# Fitting a minibinder to mycobacterial Smc

How can a binder cover a surface that is both charged and oily? On this target, the chromosome partition protein Smc from Mycobacteriaceae, basic side chains lie beside nonpolar ones, and burying either kind against an unsuitable partner costs energy.

Target sequence: MSLKQLDSQIEDLRAQAASLHKRGARTRDSLAKDSTLSDIGKRQKLDSERAQMKDKLSTLRAQEKELIDAKRQSIERRLFGLPSTSSSDPNQLIAYRDAQDRASKVTESAAAQELFASAMQSGDRTLAAAVVARALALVSSSALPVGSGWARIVNEYAEQYPSAGEDLADLIGLQKLQRRRSVAAALAYHPN

Starting binder, 64 residues: SNLSLSQKLKILLKKFDAFFKKYPGVEEYSEEGKKIQKSLDEEYAKLMKKVEEEEAEEEEEEED

Modelled complex:
């Protein structure tokens, strides 16, 4: 599923929420004008309508989150996961976990650049990918410094492996837009 | 205080759009870009906290 397809699915969910808001407003107005109901009866039906609307909007909000999370996880699995054929090989599983452990211990960009350069020179794609995953984890907290080497690591990996470069661009796009998407979801799904 | 929560969310969304138009890539932001990002993240945190508080207040009213 492309990011364009993801965006289309999200827009459909948000259109459904907008329709629910409009229906809810009409229902509340109709109940307020219904002379066949007591004041207590009107309040009970309004409370019920409000609860149903909240549940439906919450379901749509959860569906949007699930779509985004599924796309992110699919990309991460392709970029950084251990394929099922490799996970049944003890030597590849050990190498994968060792690479993850080594990358997780790196805290400085200079050390990360050295480890990454060594991995790339030796063709150790498993280790190189682990360092890239580490670099991207730090992007979620702040922009990567150009001179720190974290952004260089990501760019160099993308240049060496073009298909990974496409997935990295998609993943970075999802990460950068995360807060924006949360604001947009709050607008779309917040009950009135 | 003269703007609704919905209006504040719309304004913040526009600020994010403007920011990402100016900084579209994966490159490190300039010092100016870092300051703008920090300001947006702070505004985001405050506003989303108010959304959560409004939802909690609505639940209390339903129980009363």
């Amino acid at each position: 599923m492309s990011l364009k397809q993801l965006d289309s699915q999200i827009e459909d969910l948000r259109a459904q929420a907008a329709s629910l808001h409009k229906r809810g407003a009409r229902t509340r107005d109709s109940l307020a004008k219904d002379s066949t109901l007591s004041d207590i009866g009107k309040r009970q039906k309004l409370d019920s309508e409000r609860a149903q609307m909240k549940d439906k909007l919450s379901t749509l909000r959860a569906q949007e989150k699930e779509l985004i999370d599924a796309k992110r996880q699919s990309i991460e699995r392709r970029l950084f996961g251990l394929p099922s054929t490799s996970s049944s090989d003890p030597n590849q599983l050990i190498a994968y976990r060792d690479a993850q452990d080594r990358a997780s211990k790196v805290t400085e960009s200079a050390a990360a650049q050295e480890l990454f350069a060594s991995a790339m020179q030796s063709g150790d794609r498993t280790l190189a990918a682990a360092v890239v995953a580490r670099a991207l984890a730090l992007v979620s907290s702040s922009a990567l410094p150009v001179g720190s080497g974290w952004a260089r690591i990501v760019n160099e990996y993308a240049e060496q492996y073009p298909s990974a470069g496409e997935d990295l661009a998609d993943l970075i796009g999802l990460q950068k837009l995360q807060r924006r998407r949360s604001v947009a979801a709050a607008l779309a799904y917040h009950p009135n | 205080s003269n703007l609704s929560l919905s209006q504040k969310l719309k304004i913040l969304l526009k600020k994010f759009d403007a920011f990402f138009k100016k900084y579209p890539g994966v490159e490190e932001y300039s010092e100016e870009g870092k300051k703008i990002q920090k300001s947006l993240d702070e505004e985001y945190a405050k506003l989303m906290k108010k959304v959560e508080e409004e939802e909690a207040e609505e639940e209390e009213e339903e129980e009363d």

All structures and binding outcomes here are computed, not measured. Each trial mutates the reference, the best binder so far. Mutated residues are the binder's, and the partners they touch are the target's.

## Trial 1: Val26 to Pro, Glu59 to Asp

Problem: Loop residue Val26 rests against target Ile172, and Glu59 grazes Lys54. Is the variant predicted to bind more strongly or more weakly?

Solution: Neither; it is about level, and the reference stays. Asp59 forms a salt bridge with Lys54, perhaps offsetting the loop's lost Ile172 contact and backbone hydrogen bonds to Lys176.

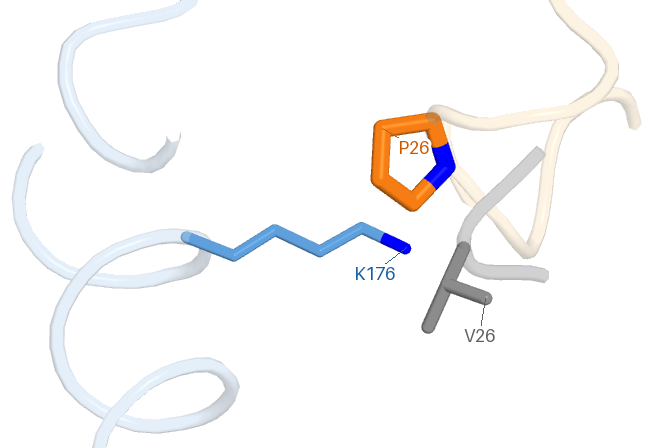
Val26 to Pro near target Lys176, with the old side chain gray, the new orange and target residues blue. Throughout, dashed lines are the polar contacts of just the one model drawn; the text counts only contacts that most of the models share.

## Trial 2: Leu12 to Trp, Tyr44 to Asn

Problem: Leu12, in the first helix, touches target Val183; Tyr44, in the second, covers Arg179, Ser182 and Val183. True or false: predicted binding changes very little.

Solution: False; it deteriorates. The binder shifts, Trp12 reaches Arg180, and Asn44 hydrogen-bonds to Ser182 and Arg179's backbone, probably a poor substitute for the ring's packing.

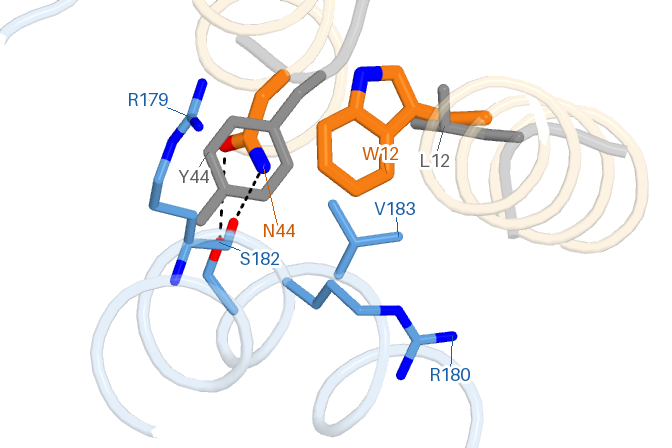
Tyr44 to Asn and Leu12 to Trp, with target Arg179, Arg180, Ser182 and Val183.

## Trial 3: Leu13 to Trp, Glu28 to Leu, Tyr29 to Asp

Problem: Leu13 meets target Arg180 and Ala184. In the loop, Glu28 lies against Pro145 and hydrogen-bonds to Val146's backbone, while Tyr29 touches Ala143. Claim: variant and reference are predicted to bind about equally. True or false?

Solution: False; the variant fares far worse, with no reliable placement. Tryptophan may be too bulky here, though the loop mutations could contribute.

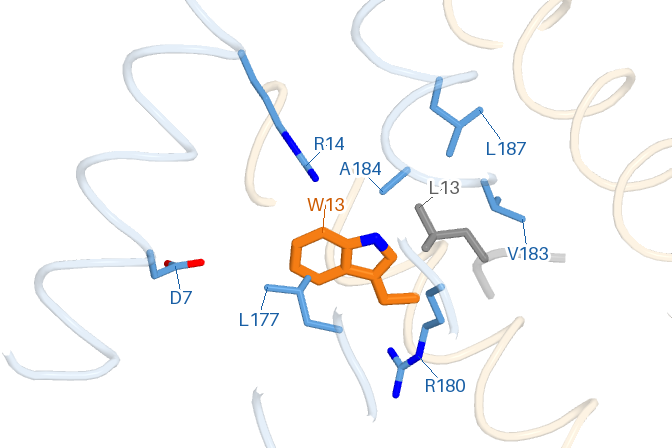
Leu13 to Trp amid target Arg180, Val183, Ala184 and Leu187.

## Trial 4: Lys10 to Leu, Pro24 to Gln, Glu28 to Gln

Problem: Lys10 leans on target Leu187, Pro24 brushes Lys176, and Glu28 holds Pro145 and Val146. Characterise the predicted outcome.

Solution: Greatly impaired binding. Leu10 keeps Leu187, but the binder moves, Gln28 leaves its partners, and the loop's hydrogen bonds to Lys176 vanish. Losing proline's rigidity may unsettle the loop.

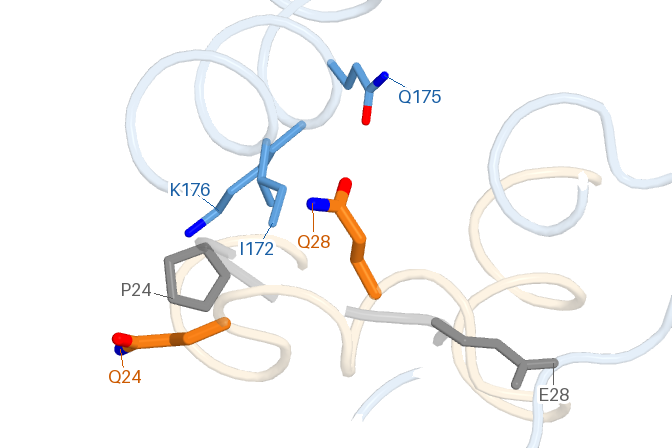
Glu28 to Gln and Pro24 to Gln near target Ile172, Gln175 and Lys176.

## Trial 5: Ser6 to Tyr, Tyr44 to Asp, Val51 to Ala

Problem: Ser6 skims target Leu187, Tyr44 covers Arg179, Ser182 and Val183, and Val51 has no lasting partner. Briefly, what happens to predicted binding?

Solution: It falls sharply, leaving no dependable model of the complex. One plausible cause is replacing Tyr44's broad ring with a short acid beside nonpolar Val183.

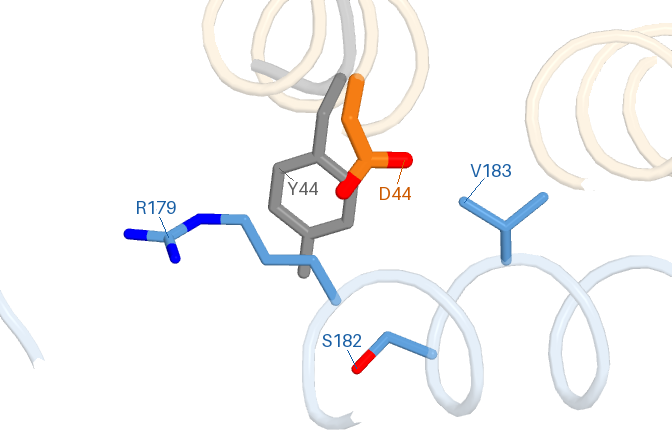
Tyr44 to Asp beside target Arg179, Ser182 and Val183.

## Trial 6: Phe20 to Val, Tyr23 to Leu, Glu62 to Lys

Problem: Phe20 lies on target Lys176 and Leu177, Tyr23's backbone hydrogen-bonds to Lys176, and Glu62 lacks a regular partner. Is modelled binding stronger or weaker?

Solution: Much weaker. Val20 retains only Leu177, Leu23 touches Lys176 without the hydrogen bond, and Lys62 approaches Lys54. Reduced packing and repulsion between like charges may both matter.

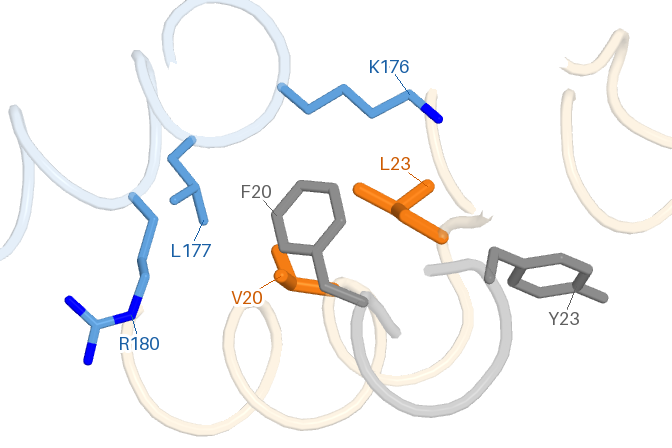
Phe20 to Val and Tyr23 to Leu, with target Lys176, Leu177 and Arg180.

## Trial 7: Asp17 to Arg, Asp41 to Lys

Problem: Asp17 and Asp41, on separate helices, form salt bridges with target Arg180 and Arg179 respectively. True or false: these mutations hardly alter predicted binding.

Solution: False; it deteriorates severely, and no trustworthy arrangement emerges. Positive charges facing the arginines probably turn attraction into repulsion.

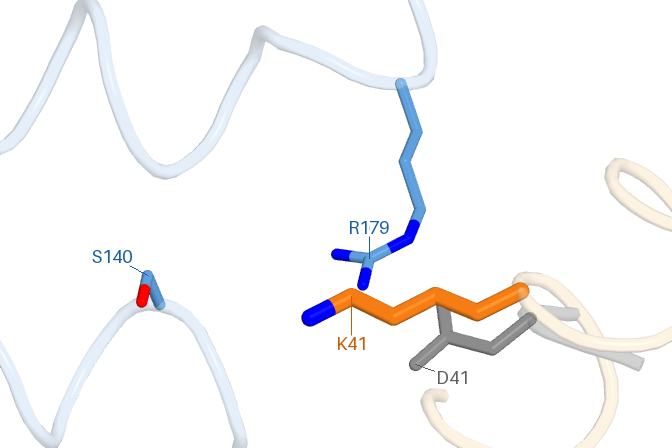
Asp41 to Lys near target Ser140 and Arg179.

## Trial 8: Phe20 to Gly, Glu27 to Ser, Glu28 to Arg

Problem: Phe20 covers target Lys176 and Leu177, Glu27 grazes Val146, and Glu28 holds Pro145 and Val146. Claim: predicted binding matches the reference. True or false?

Solution: False; it is far worse, and the binder's position is uncertain. Glycine removes the ring and tends to loosen helices, a likely but unisolated cause.

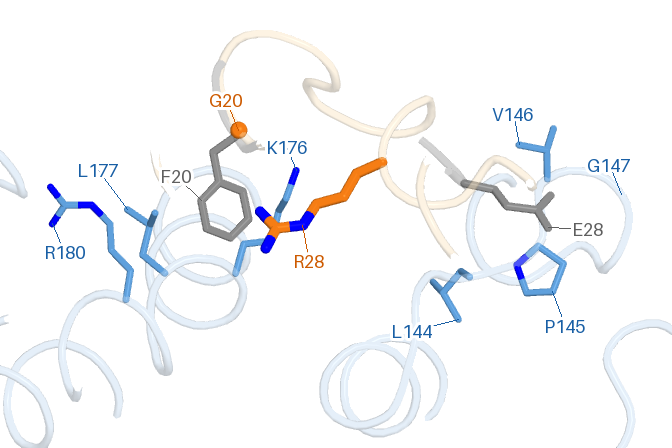
Glu28 to Arg and Phe20 to Gly, with target Pro145, Val146, Lys176 and Leu177.

## Trial 9: Phe20 to Tyr, Asp41 to Asn

Problem: Phe20 rests on target Lys176 and Leu177, while Asp41 pairs with Arg179. Characterise the computed outcome.

Solution: Essentially unchanged binding, so the reference stays. Tyr20 preserves the ring's packing and hydrogen-bonds to Lys176's backbone. Asn41 still touches Arg179, and the salt bridge seems dispensable in this combination.

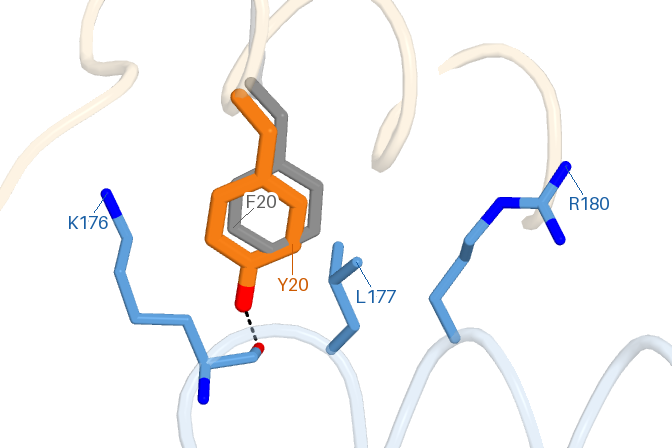
Phe20 to Tyr against target Lys176, Leu177 and Arg180.

## Trial 10: Tyr29 to Phe, Glu54 to Asn

Problem: Tyr29 touches target Ala143, and Glu54, in the second helix, hydrogen-bonds to His190. Briefly, how does predicted binding respond?

Solution: It drops steeply. Neither new residue keeps a partner, and the loop releases Ile172 and its hydrogen bonds to Lys176. Asparagine may be too short for His190, but the contacts do not fully explain so large a drop.

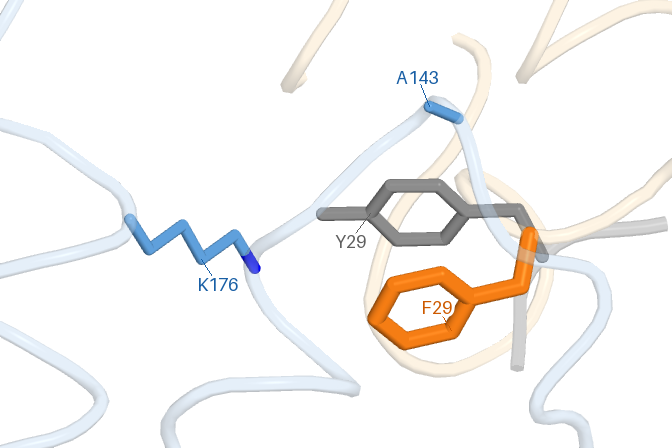
Tyr29 to Phe, with target Ala143 and Lys176.

## Trial 11: Asp41 to Glu, Tyr44 to Gln

Problem: Asp41 and Tyr44 both press on target Arg179, and the tyrosine also covers Ser182 and Val183. Is the variant a stronger or weaker predicted binder?

Solution: Far weaker. The longer Glu41 trades Arg179 for a hydrogen bond to Ser142. Gln44 touches Val183 and bonds to Arg179's backbone, while binder Phe16 loses Arg179. Packing around that arginine appears to suffer.

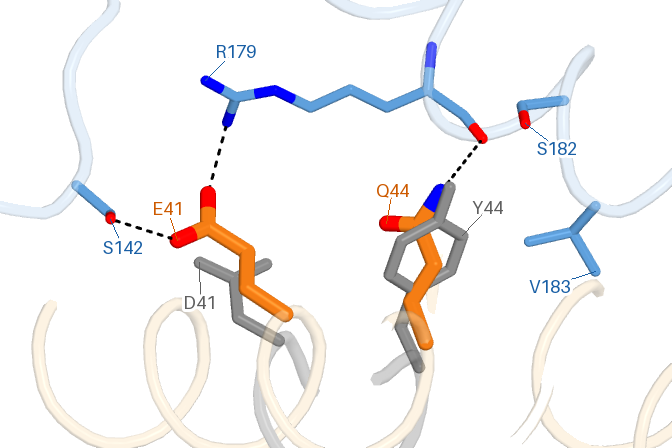
Tyr44 to Gln and Asp41 to Glu, with target Ser142, Arg179, Ser182 and Val183.

## Trial 12: Phe20 to Leu, Glu28 to Asp

Problem: Phe20 contacts target Lys176 and Leu177; Glu28 reaches Pro145 and Val146. True or false: modelled binding barely moves.

Solution: False; it deteriorates. Leu20 keeps Lys176 but exchanges Leu177 for Arg180, and the shorter Asp28 loses its hold. Leucine may fill this spot less well than a flat ring.

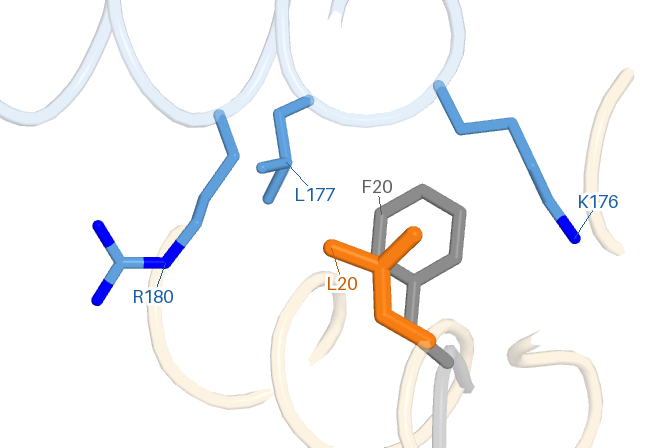
Phe20 to Leu beside target Lys176, Leu177 and Arg180.

## Trial 13: Glu28 to Ser, Tyr29 to Asp

Problem: Glu28 and Tyr29 contact the target loop at Ala143, Pro145 and Val146. Claim: variant and reference have about equal predicted binding. True or false?

Solution: True, and the reference stays. Both positions let go, while binder Leu13 gains Val183. These loop contacts therefore look dispensable, suggesting that accompanying mutations contributed to the earlier losses.

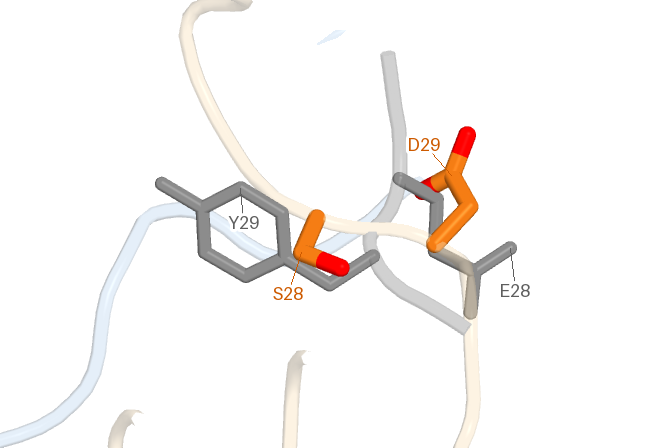
Glu28 to Ser and Tyr29 to Asp, with no target residue close enough to draw.

## Trial 14: Ser6 to Pro, Leu13 to Ile, Lys14 to Ala

Problem: Along the first helix, Ser6 skims target Leu187, Leu13 meets Arg180 and Ala184, and Lys14 has no lasting partner. Characterise the predicted outcome.

Solution: Improved binding, making this the new reference. Pro6 settles against His190, Ile13 nestles among Val183, Ala184 and Leu187, and Ala14 remains unengaged. Better nonpolar packing is the likely reason, though no mutation earns individual credit.

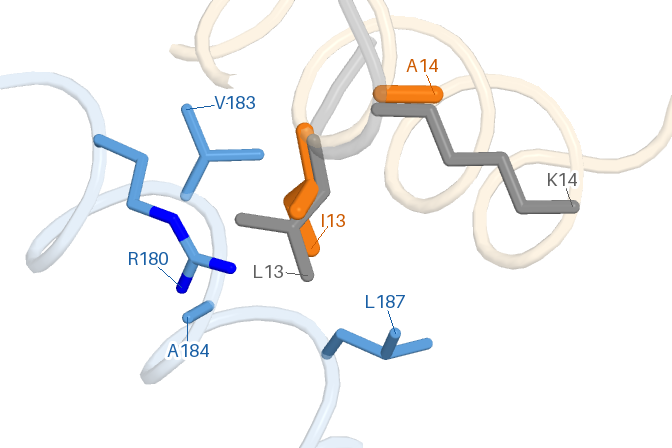
Leu13 to Ile and Lys14 to Ala, with target Arg180, Val183, Ala184 and Leu187.

## Trial 15: Glu27 to Phe, Ser30 to Thr

Problem: Neither loop residue, Glu27 or Ser30, touches the target consistently in the reference. Briefly, what is the predicted effect?

Solution: Binding improves, and this variant becomes the reference. Phe27 fits among target Leu136, Val139, Ala151, Val154 and Ile172, while Thr30 only brushes Val146. Binder Glu28 adds a hydrogen bond to Ser148's backbone. Burying a ring in that oily patch probably helps, although Phe27 is never tested alone.

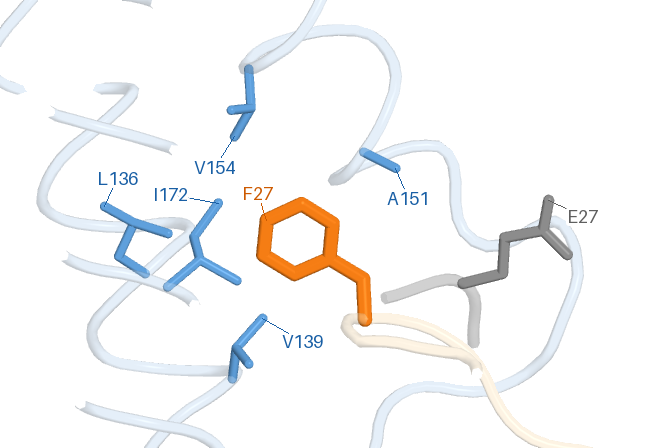
Glu27 to Phe among target Leu136, Val139, Ala151, Val154 and Ile172.

## Trial 16: Leu9 to Met, Val26 to Pro

Problem: Leu9 covers target Val183, Ala186 and Leu187; Val26 touches Ile172 and Lys176. Is predicted binding stronger or weaker?

Solution: Neither, so the reference stays. Met9 keeps leucine's partners, as suits a similarly sized nonpolar residue. Pro26 only grazes Ile172, apparently at little cost.

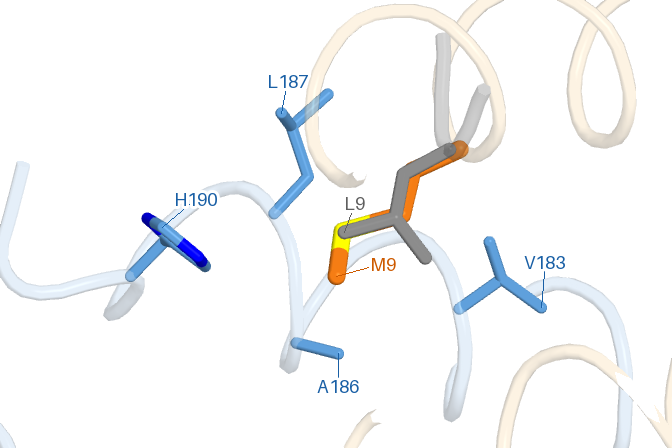
Leu9 to Met, with target Val183, Ala186, Leu187 and His190.

## The resulting design

The best design comes from trial 15 and is predicted to bind better than the start, with a confidently modelled interface. It carries Ser6 to Pro, Leu13 to Ile, Lys14 to Ala, Glu27 to Phe and Ser30 to Thr.

Final binder: SNLSLPQKLKILIAKFDAFFKKYPGVFEYTEEGKKIQKSLDEEYAKLMKKVEEEEAEEEEEEED

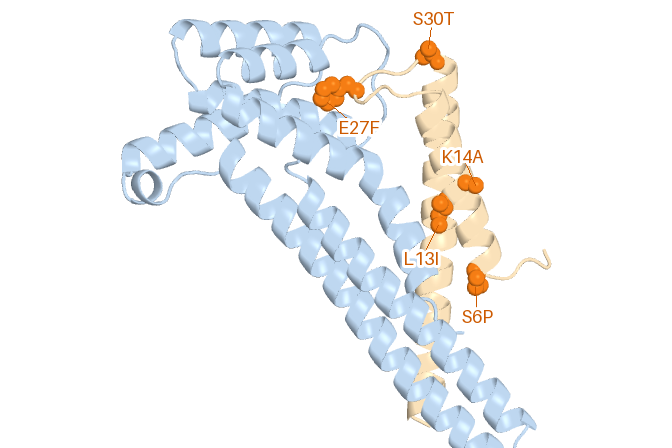
The final complex, with the target pale blue, the binder pale orange and mutated side chains as orange spheres.

## What this target wants

The predictions favor nonpolar packing framed by compatible charges. Binder positions 9 and 13 suit medium nonpolar side chains against target Val183 and Leu187. Rings are favored at binder position 20, over target Lys176 and Leu177; at 44, over Arg179 and Val183; and at 27, in the oily patch around Val139 and Val154. Binder Phe16 and Asp17 stay throughout the best designs beside target Arg180, and position 41 accepts aspartate or asparagine next to Arg179.

Judging from combined mutations, the predictions disfavor positive charges facing target Arg179, Arg180 or Lys54, tryptophan at binder positions 12 or 13, and smaller, nonaromatic replacements for binder Phe20 or Tyr44.